The target is a bacterial protein containing a DUF1844 domain, and the sequence used here may cover only one domain of it.

Target sequence: MEITRSTQLFLSLINSFQMQTMMQLGKLKNPFTDESERDLNAAQVSIDILDMLKEKTANNLNDDEGRFLNQVISDLKLNYVEEKNKDSKAESNGSPEKPEEDTNPEEQTNDDKPEGE

The binder is a minibinder of 67 residues, which starts as: NSESDELRYLLSQAIEFKKNYEKKYEKVEKEPDDPENPKKKKAALRFLEIRIFHFQIVIDILKEELQ

In silico complex, binder last:
Amino acid sequence: MEITRSTQLFLSLINSFQMQTMMQLGKLKNPFTDESERDLNAAQVSIDILDMLKEKTANNLNDDEGRFLNQVISDLKLNYVEEKNKDSKAESNGSPEKPEEDTNPEEQTNDDKPEGE
Amino acid sequence: NSESDELRYLLSQAIEFKKNYEKKYEKVEKEPDDPENPKKKKAALRFLEIRIFHFQIVIDILKEELQ
Repeated sequence: MEITRSTQLFLSLINSFQMQTMMQLGKLKNPFTDESERDLNAAQVSIDILDMLKEKTANNLNDDEGRFLNQVISDLKLNYVEEKNKDSKAESNGSPEKPEEDTNPEEQTNDDKPEGE
Repeated sequence: NSESDELRYLLSQAIEFKKNYEKKYEKVEKEPDDPENPKKKKAALRFLEIRIFHFQIVIDILKEELQ
């Protein structure tokens, strides 16, 4: 299949999902709205939709088109793993970045009164 | 089966994405133009129209797969 309007539409669709997923990963800011859109669950859904599209087109793409789609999906999955790791590290390393609230020294010696000795 | 359940989940999510973009379209449409950037509103509306159109394509594909 040559470069057709349906191919142009398909590539535009893939690019649109790439942009959406990058915004959902927090790696691209939407310049037309003022709201943060970071949502890793939504990003995973967007990637799963791209995987579905890849499966439905598997026998209709030439090698260059297939390689492009695979690269978009792989890049998004890499970025997704990076963002998931950031959230996991924040939870396991110091989920409480209220360490001063849980700082045992201050809580254990939490006297506002200076205690002379 | 589990494949049909996944496709139904993706369909429900694609419908929600489209609805969210439609809500943003309505919000932007009601806002006044920015006198310092008079083309900003038109560009935002076109961006949202394209997203809505792309999600409708995905919705149509998923519905066909579930028939």

The site is mostly helical. One stretch of the target, from S12 to Q24, mixes polar side chains with hydrophobic ones. Another, from A42 to K56, sets the hydrophobic V45, I49 and M52 beside the charged D48, E55 and K56. Between them lies a loop carrying N30, P31, F32 and T33. The binder meets this surface with two helices.

Every structure and effect described here comes from computational prediction, not measurement. Each design makes one or two swaps in the binder and is compared with the baseline, the best design up to that point.

## Design 1: L48A

L48A is predicted to bind better and becomes the baseline. The leucine, on helix 2, has no consistent partner, whereas the alanine rests against target F32. Binder Y21, K24 and V28 also reach that ring, although binder A43 leaves it and R51 and V58 give up contacts elsewhere. A smaller side chain plausibly makes room for F32 to settle between the two helices.

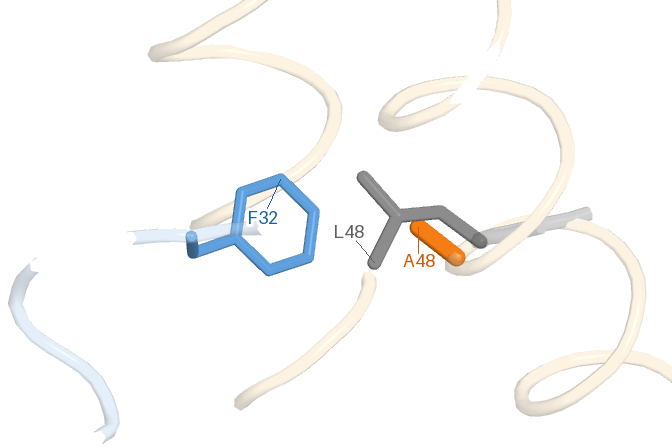
L48A beside target F32, with the old side chain in gray, the new one in orange and the target in blue. Here and below, any dashes link polar atoms that lie close in one sampled model; the text counts only contacts that most of the models share.

## Design 2: F17S/F47W

With F17S/F47W, predicted binding is far weaker, and both swaps are dropped. In the baseline, binder F17 covers target A42 and V45, while binder F47 lies against target M23, P31 and F32. The variant cannot be placed reliably on the target. Serine may leave a hydrophobic patch uncovered, or tryptophan may crowd the loop, but the two effects cannot be separated.

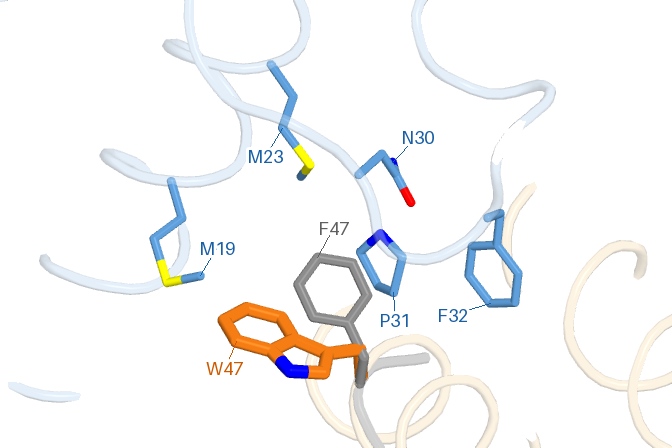
F47W laid onto the baseline's pose, near target M19, M23, P31 and F32.

## Design 3: F17W

The calculation favors F17W, which is carried forward. Tryptophan keeps the helix 1 contacts with target A42 and V45 and extends to Q20 and S46. Binder R51 also gains hydrogen bonds to target Q20 and the backbone of S16. The larger ring appears to span the two helical stretches of the site in a way that phenylalanine does not.

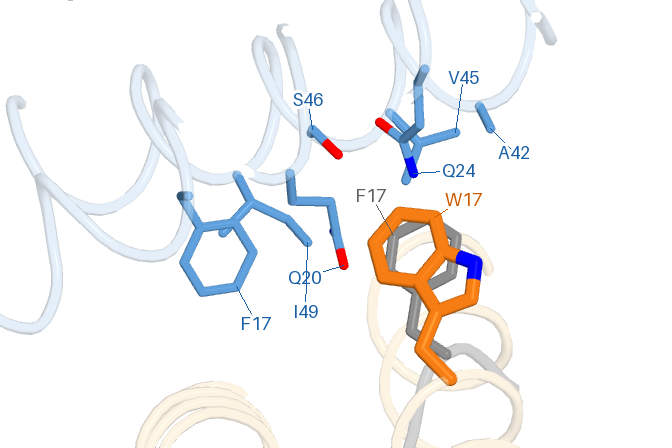
F17W among target F17, Q20, Q24, A42, V45, S46 and I49.

## Design 4: K24A/E65A

K24A/E65A is predicted to bind far worse, so the baseline stands. Binder K24, on helix 1, leans on target F32, and binder E65, on helix 2, forms a salt bridge with target K56. Alanine has neither the reach of lysine nor the charge of glutamate, and no dependable arrangement of the complex emerges. Either loss, or both together, could be responsible.

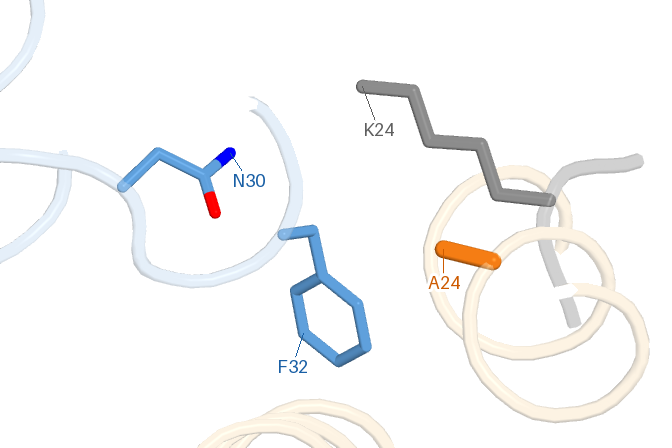
K24A near target N30 and F32.

## Design 5: Y21K

Y21K leaves predicted binding about the same and is not kept. The tyrosine, on helix 1, hydrogen-bonds to target N30 and touches F32, while lysine finds no lasting partner. Binder K24 also loses its hold on F32 as binder A43 regains one. The contacts do not explain why giving up the tyrosine costs so little.

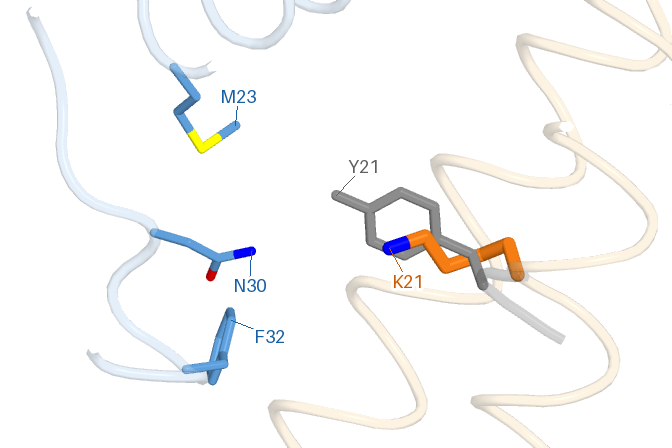
Y21K with target M23, N30 and F32.

## Design 6: R51F/H54D

The calculation is roughly indifferent to R51F/H54D, and the baseline stays. Both positions lie on helix 2. At 51, arginine's hydrogen bonds to target S16 and Q20 give way to a ring lying across S16, Q20 and M23. At 54, aspartate retains histidine's contacts with target L13 and S16 but loses S12. The swaps could each be neutral, or they could cancel.

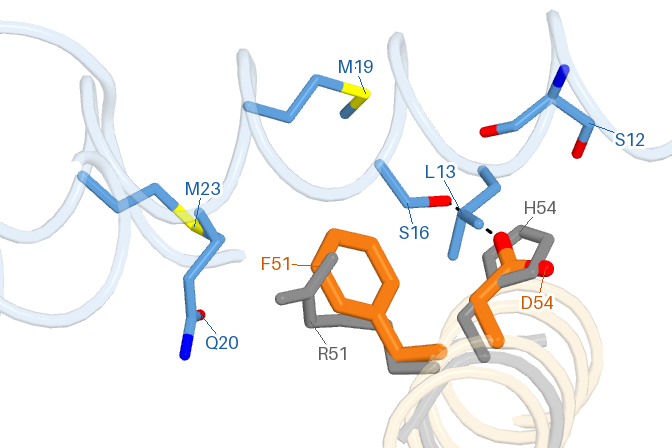
R51F and H54D facing target S12, L13, S16, M19, Q20 and M23.

## Design 7: H54D

On its own, H54D is disfavored by the calculation and is discarded. Histidine hydrogen-bonds to both target S12 and S16, whereas the shorter aspartate bonds only to S16 and puts a charge beside the hydrophobic L13. Either change could account for the penalty. Since design 6 differs from this one only by R51F, the phenylalanine seems to offset the loss there.

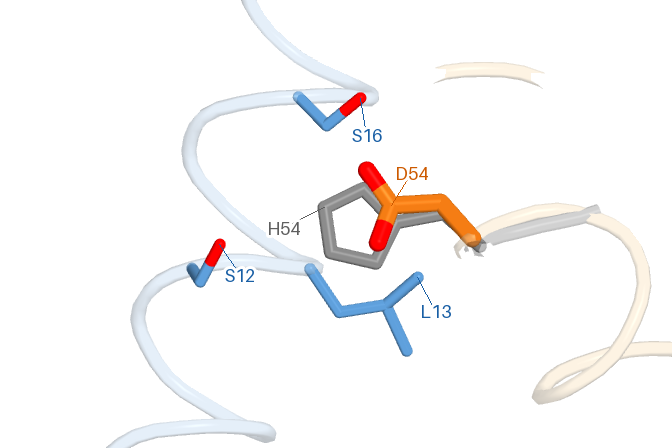
H54D against target S12, L13 and S16.

## Design 8: L7V/L10K

Predicted binding is far weaker with L7V/L10K, and neither swap is kept. On helix 1, L7 only grazes target M52, but L10 sits against target D48 and I49. The variant's placement is too uncertain to read contacts from. Lysine might seem a good partner for D48, yet burying its charge against I49 could be costly. That is a plausible cause, though L7V is not ruled out.

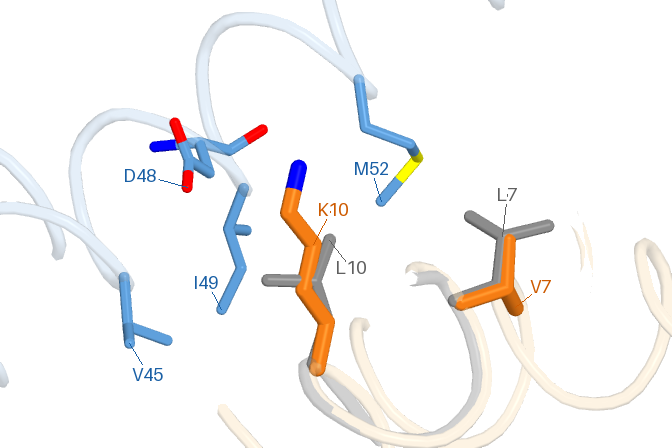
L7V and L10K laid onto the baseline's pose, near target V45, D48, I49 and M52.

## Design 9: E29A

E29A is predicted to bind about as well as the baseline, which is retained. Neither glutamate nor alanine at this helix 1 position engages the target consistently, so the swap probably has little at the interface to change.

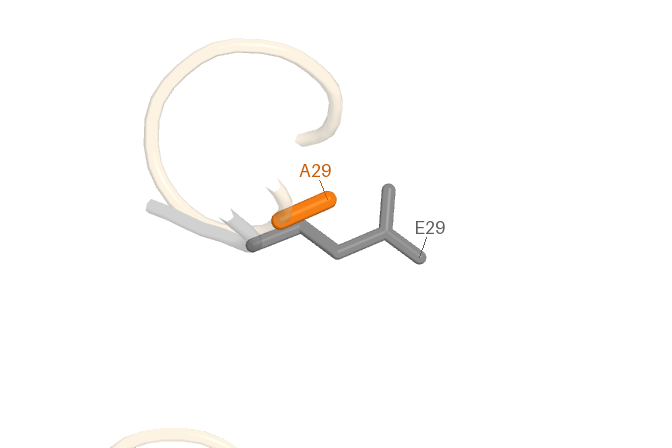
E29A, with no target residue close enough to be drawn.

## Design 10: Q13N/R51F

Q13N/R51F gives stronger predicted binding, and both swaps enter the baseline. On helix 1, asparagine touches target V45 just as glutamine does. Binder F51 again trades hydrogen bonds for packing across target S16, Q20 and M23, while binder W17 loses touch with Q20.

The comparison of designs 6 and 7 points to R51F as the likelier contributor, and aromatic rings generally sit well against methionine. Q13N is not tested alone, however, and may also play a part.

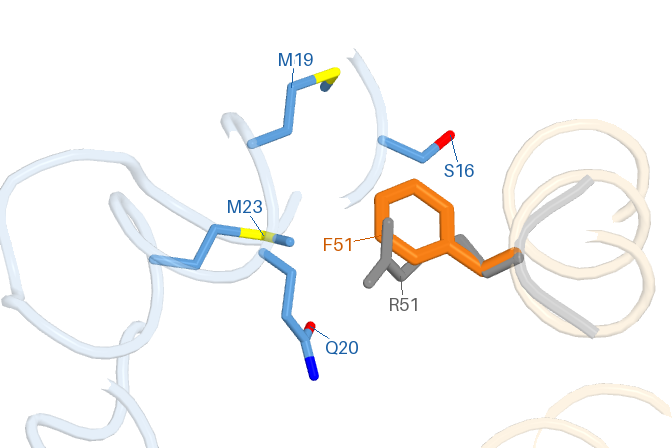
R51F beside target S16, M19, Q20 and M23.

## Design 11: K27R

K27R makes no appreciable difference to predicted binding and is set aside. The swap preserves a positive charge on helix 1, and neither side chain holds a stable contact with the target, which fits the neutral result.

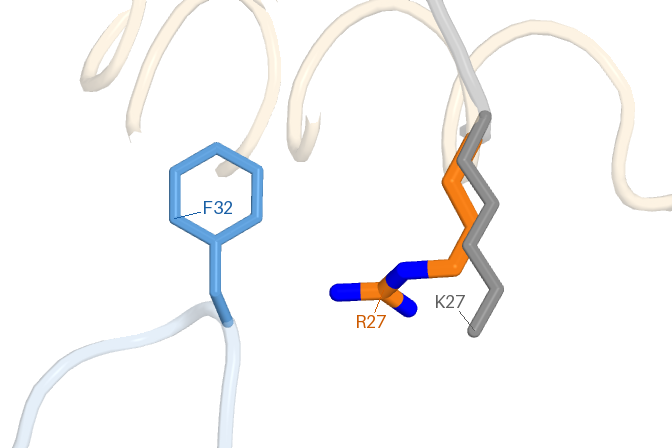
K27R with target F32.

## Design 12: L7E/E65A

L7E/E65A is favored by the calculation and becomes the baseline. Binder A65 now only brushes target K56, but E7, replacing a leucine that hardly reaches target M52, forms its own salt bridge with that lysine. The charge pairing thus moves from helix 2 to helix 1. Binder W17 also gains target I49, while binder E3 comes near the like-charged target E55.

E65A is also part of design 4, where predicted binding falls sharply. The difference could be that K24 is intact here, that K56 has a replacement partner, or both.

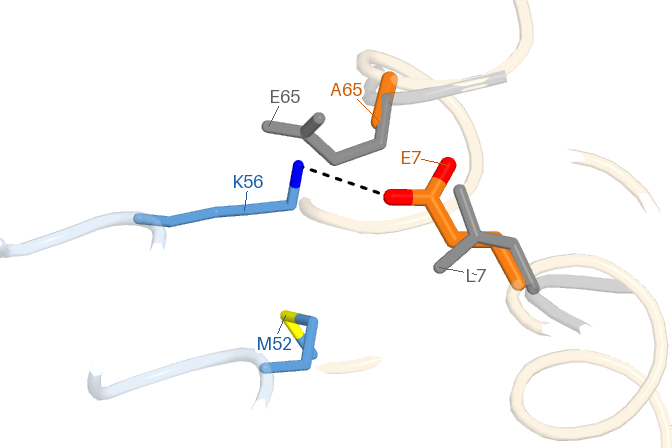
L7E and E65A around target M52 and K56.

## Design 13: A44L

A44L is predicted to bind far worse, so alanine stays. Binder A44, on helix 2, lies directly against target F32, and the leucine variant yields no trustworthy complex. The bulkier side chain probably takes up space that the ring needs. This echoes position 48, a helical turn away, where the calculation also prefers alanine to leucine.

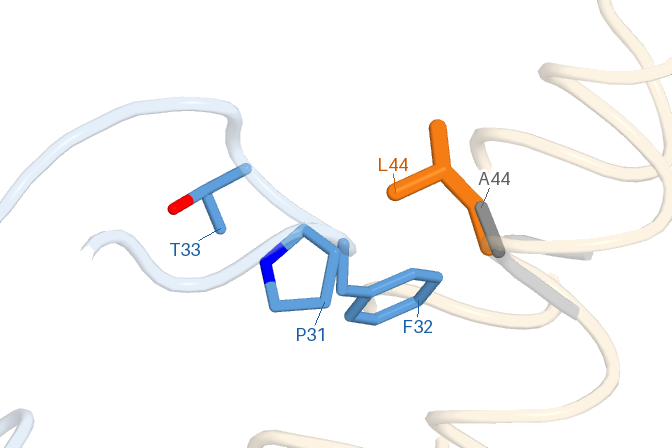
A44L laid onto the baseline's pose, beside target P31, F32 and T33.

## Design 14: N13D

N13D weakens predicted binding and is not carried forward. Aspartate still touches target V45, and binder L10 gains a contact there too, so lost packing is not the explanation. Glutamine and asparagine are both uncharged, which suggests that the cost comes from placing a negative charge against valine, a turn away from the acidic target D48.

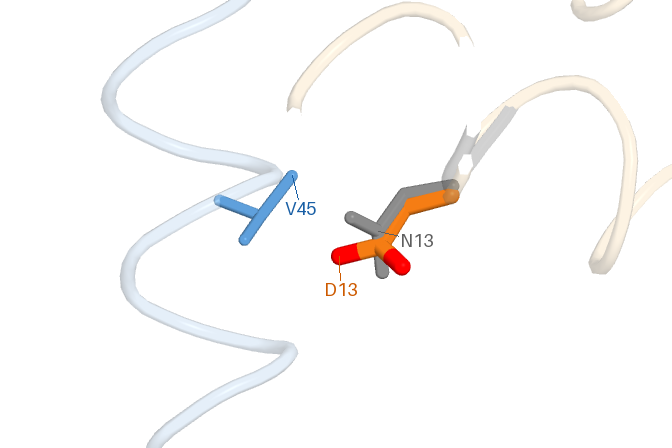
N13D next to target V45.

## Design 15: K27R

Tried on the current baseline, K27R again leaves predicted binding essentially unchanged, and lysine stays. As before, neither residue makes a persistent contact with the target.

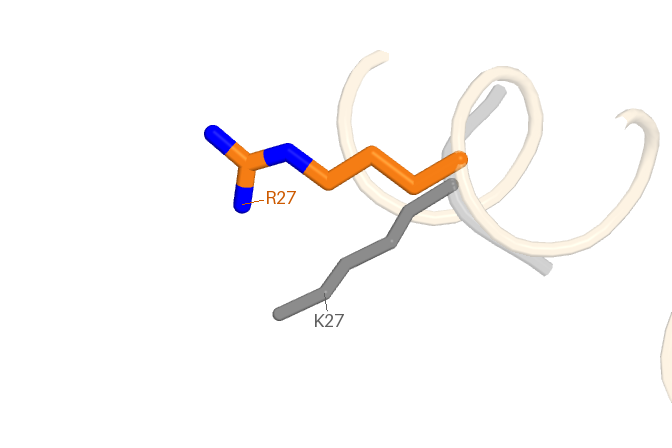
K27R, with no target residue near enough to appear.

## Design 16: V28A

V28A is neither favored nor disfavored, and the baseline keeps valine. That helix 1 side chain rests on target F32, which alanine only skims, and binder K24 loses a contact with target T33 in the variant. Position 28 probably lies at the rim of the F32 pocket, where a little packing can be spared.

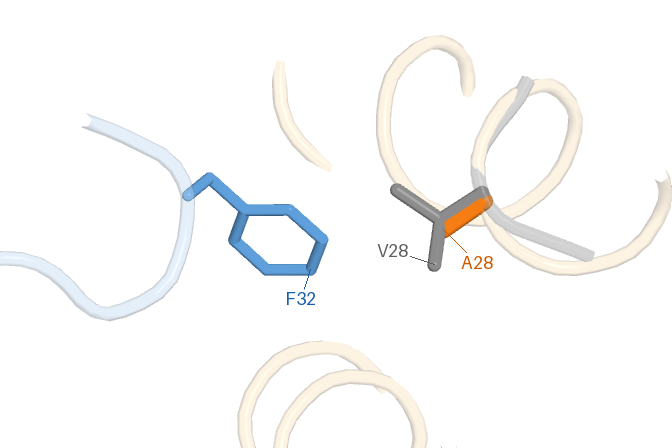
V28A near target F32.

## Design 17: L10M/H54D

With L10M/H54D, the design is predicted to bind worse, and both swaps are dropped. Methionine keeps leucine's contacts with target D48 and I49 and adds M52, while aspartate once more loses target S12. Design 7 makes H54D the likely cause, leaving the effect of L10M alone unknown.

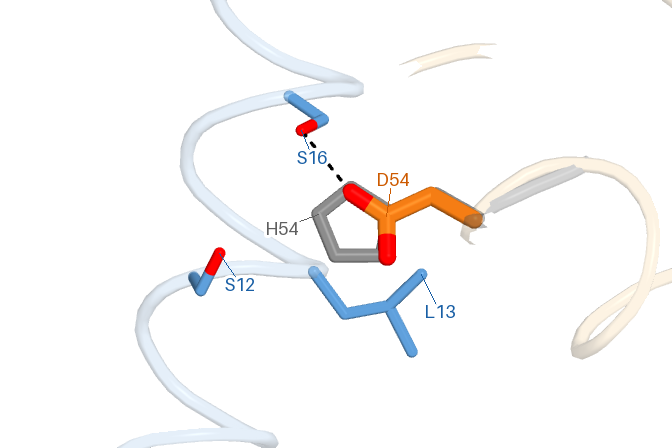
H54D with target S12, L13 and S16.

## What the target wants from a binder

The best overall is design 12, which carries L7E/Q13N/F17W/L48A/R51F/E65A. It is predicted to bind far better than the starting design, and its interface is modelled with confidence.

Final sequence: NSESDEERYLLSNAIEWKKNYEKKYEKVEKEPDDPENPKKKKAALRFAEIFIFHFQIVIDILKEALQ

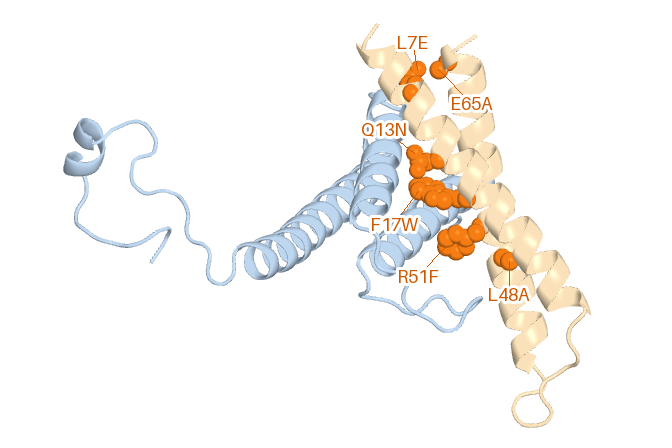
The whole final complex, with the target in pale blue, the binder in pale orange and the side chains that differ from the start as orange spheres.

At the target's loop, the predictions favor a pocket for F32, with small alanines at binder positions 44 and 48 and larger side chains around them, including F47 and K24. Leucine is disfavored at both alanine positions. F47 and K24 are prudent to keep, although each is changed only as part of a disfavored pair. Binder positions 21 and 28 tolerate the swaps tried, as do 27 and 29, which make no steady contact.

Along the target's helices, the predictions favor broad hydrophobic coverage: tryptophan at binder position 17 over target A42, V45 and I49, and phenylalanine at 51 against target M23. Binder L10 probably needs to stay nonpolar. Binder F55, V58, I61 and L62 complete this surface but are untested.

Among polar contacts, the predictions favor histidine at binder position 54, reaching both target S12 and S16, and an uncharged side chain at binder position 13. Aspartate is best avoided at both. Every baseline also gives target K56 an acidic partner, and the most favored design supplies it from binder position 7.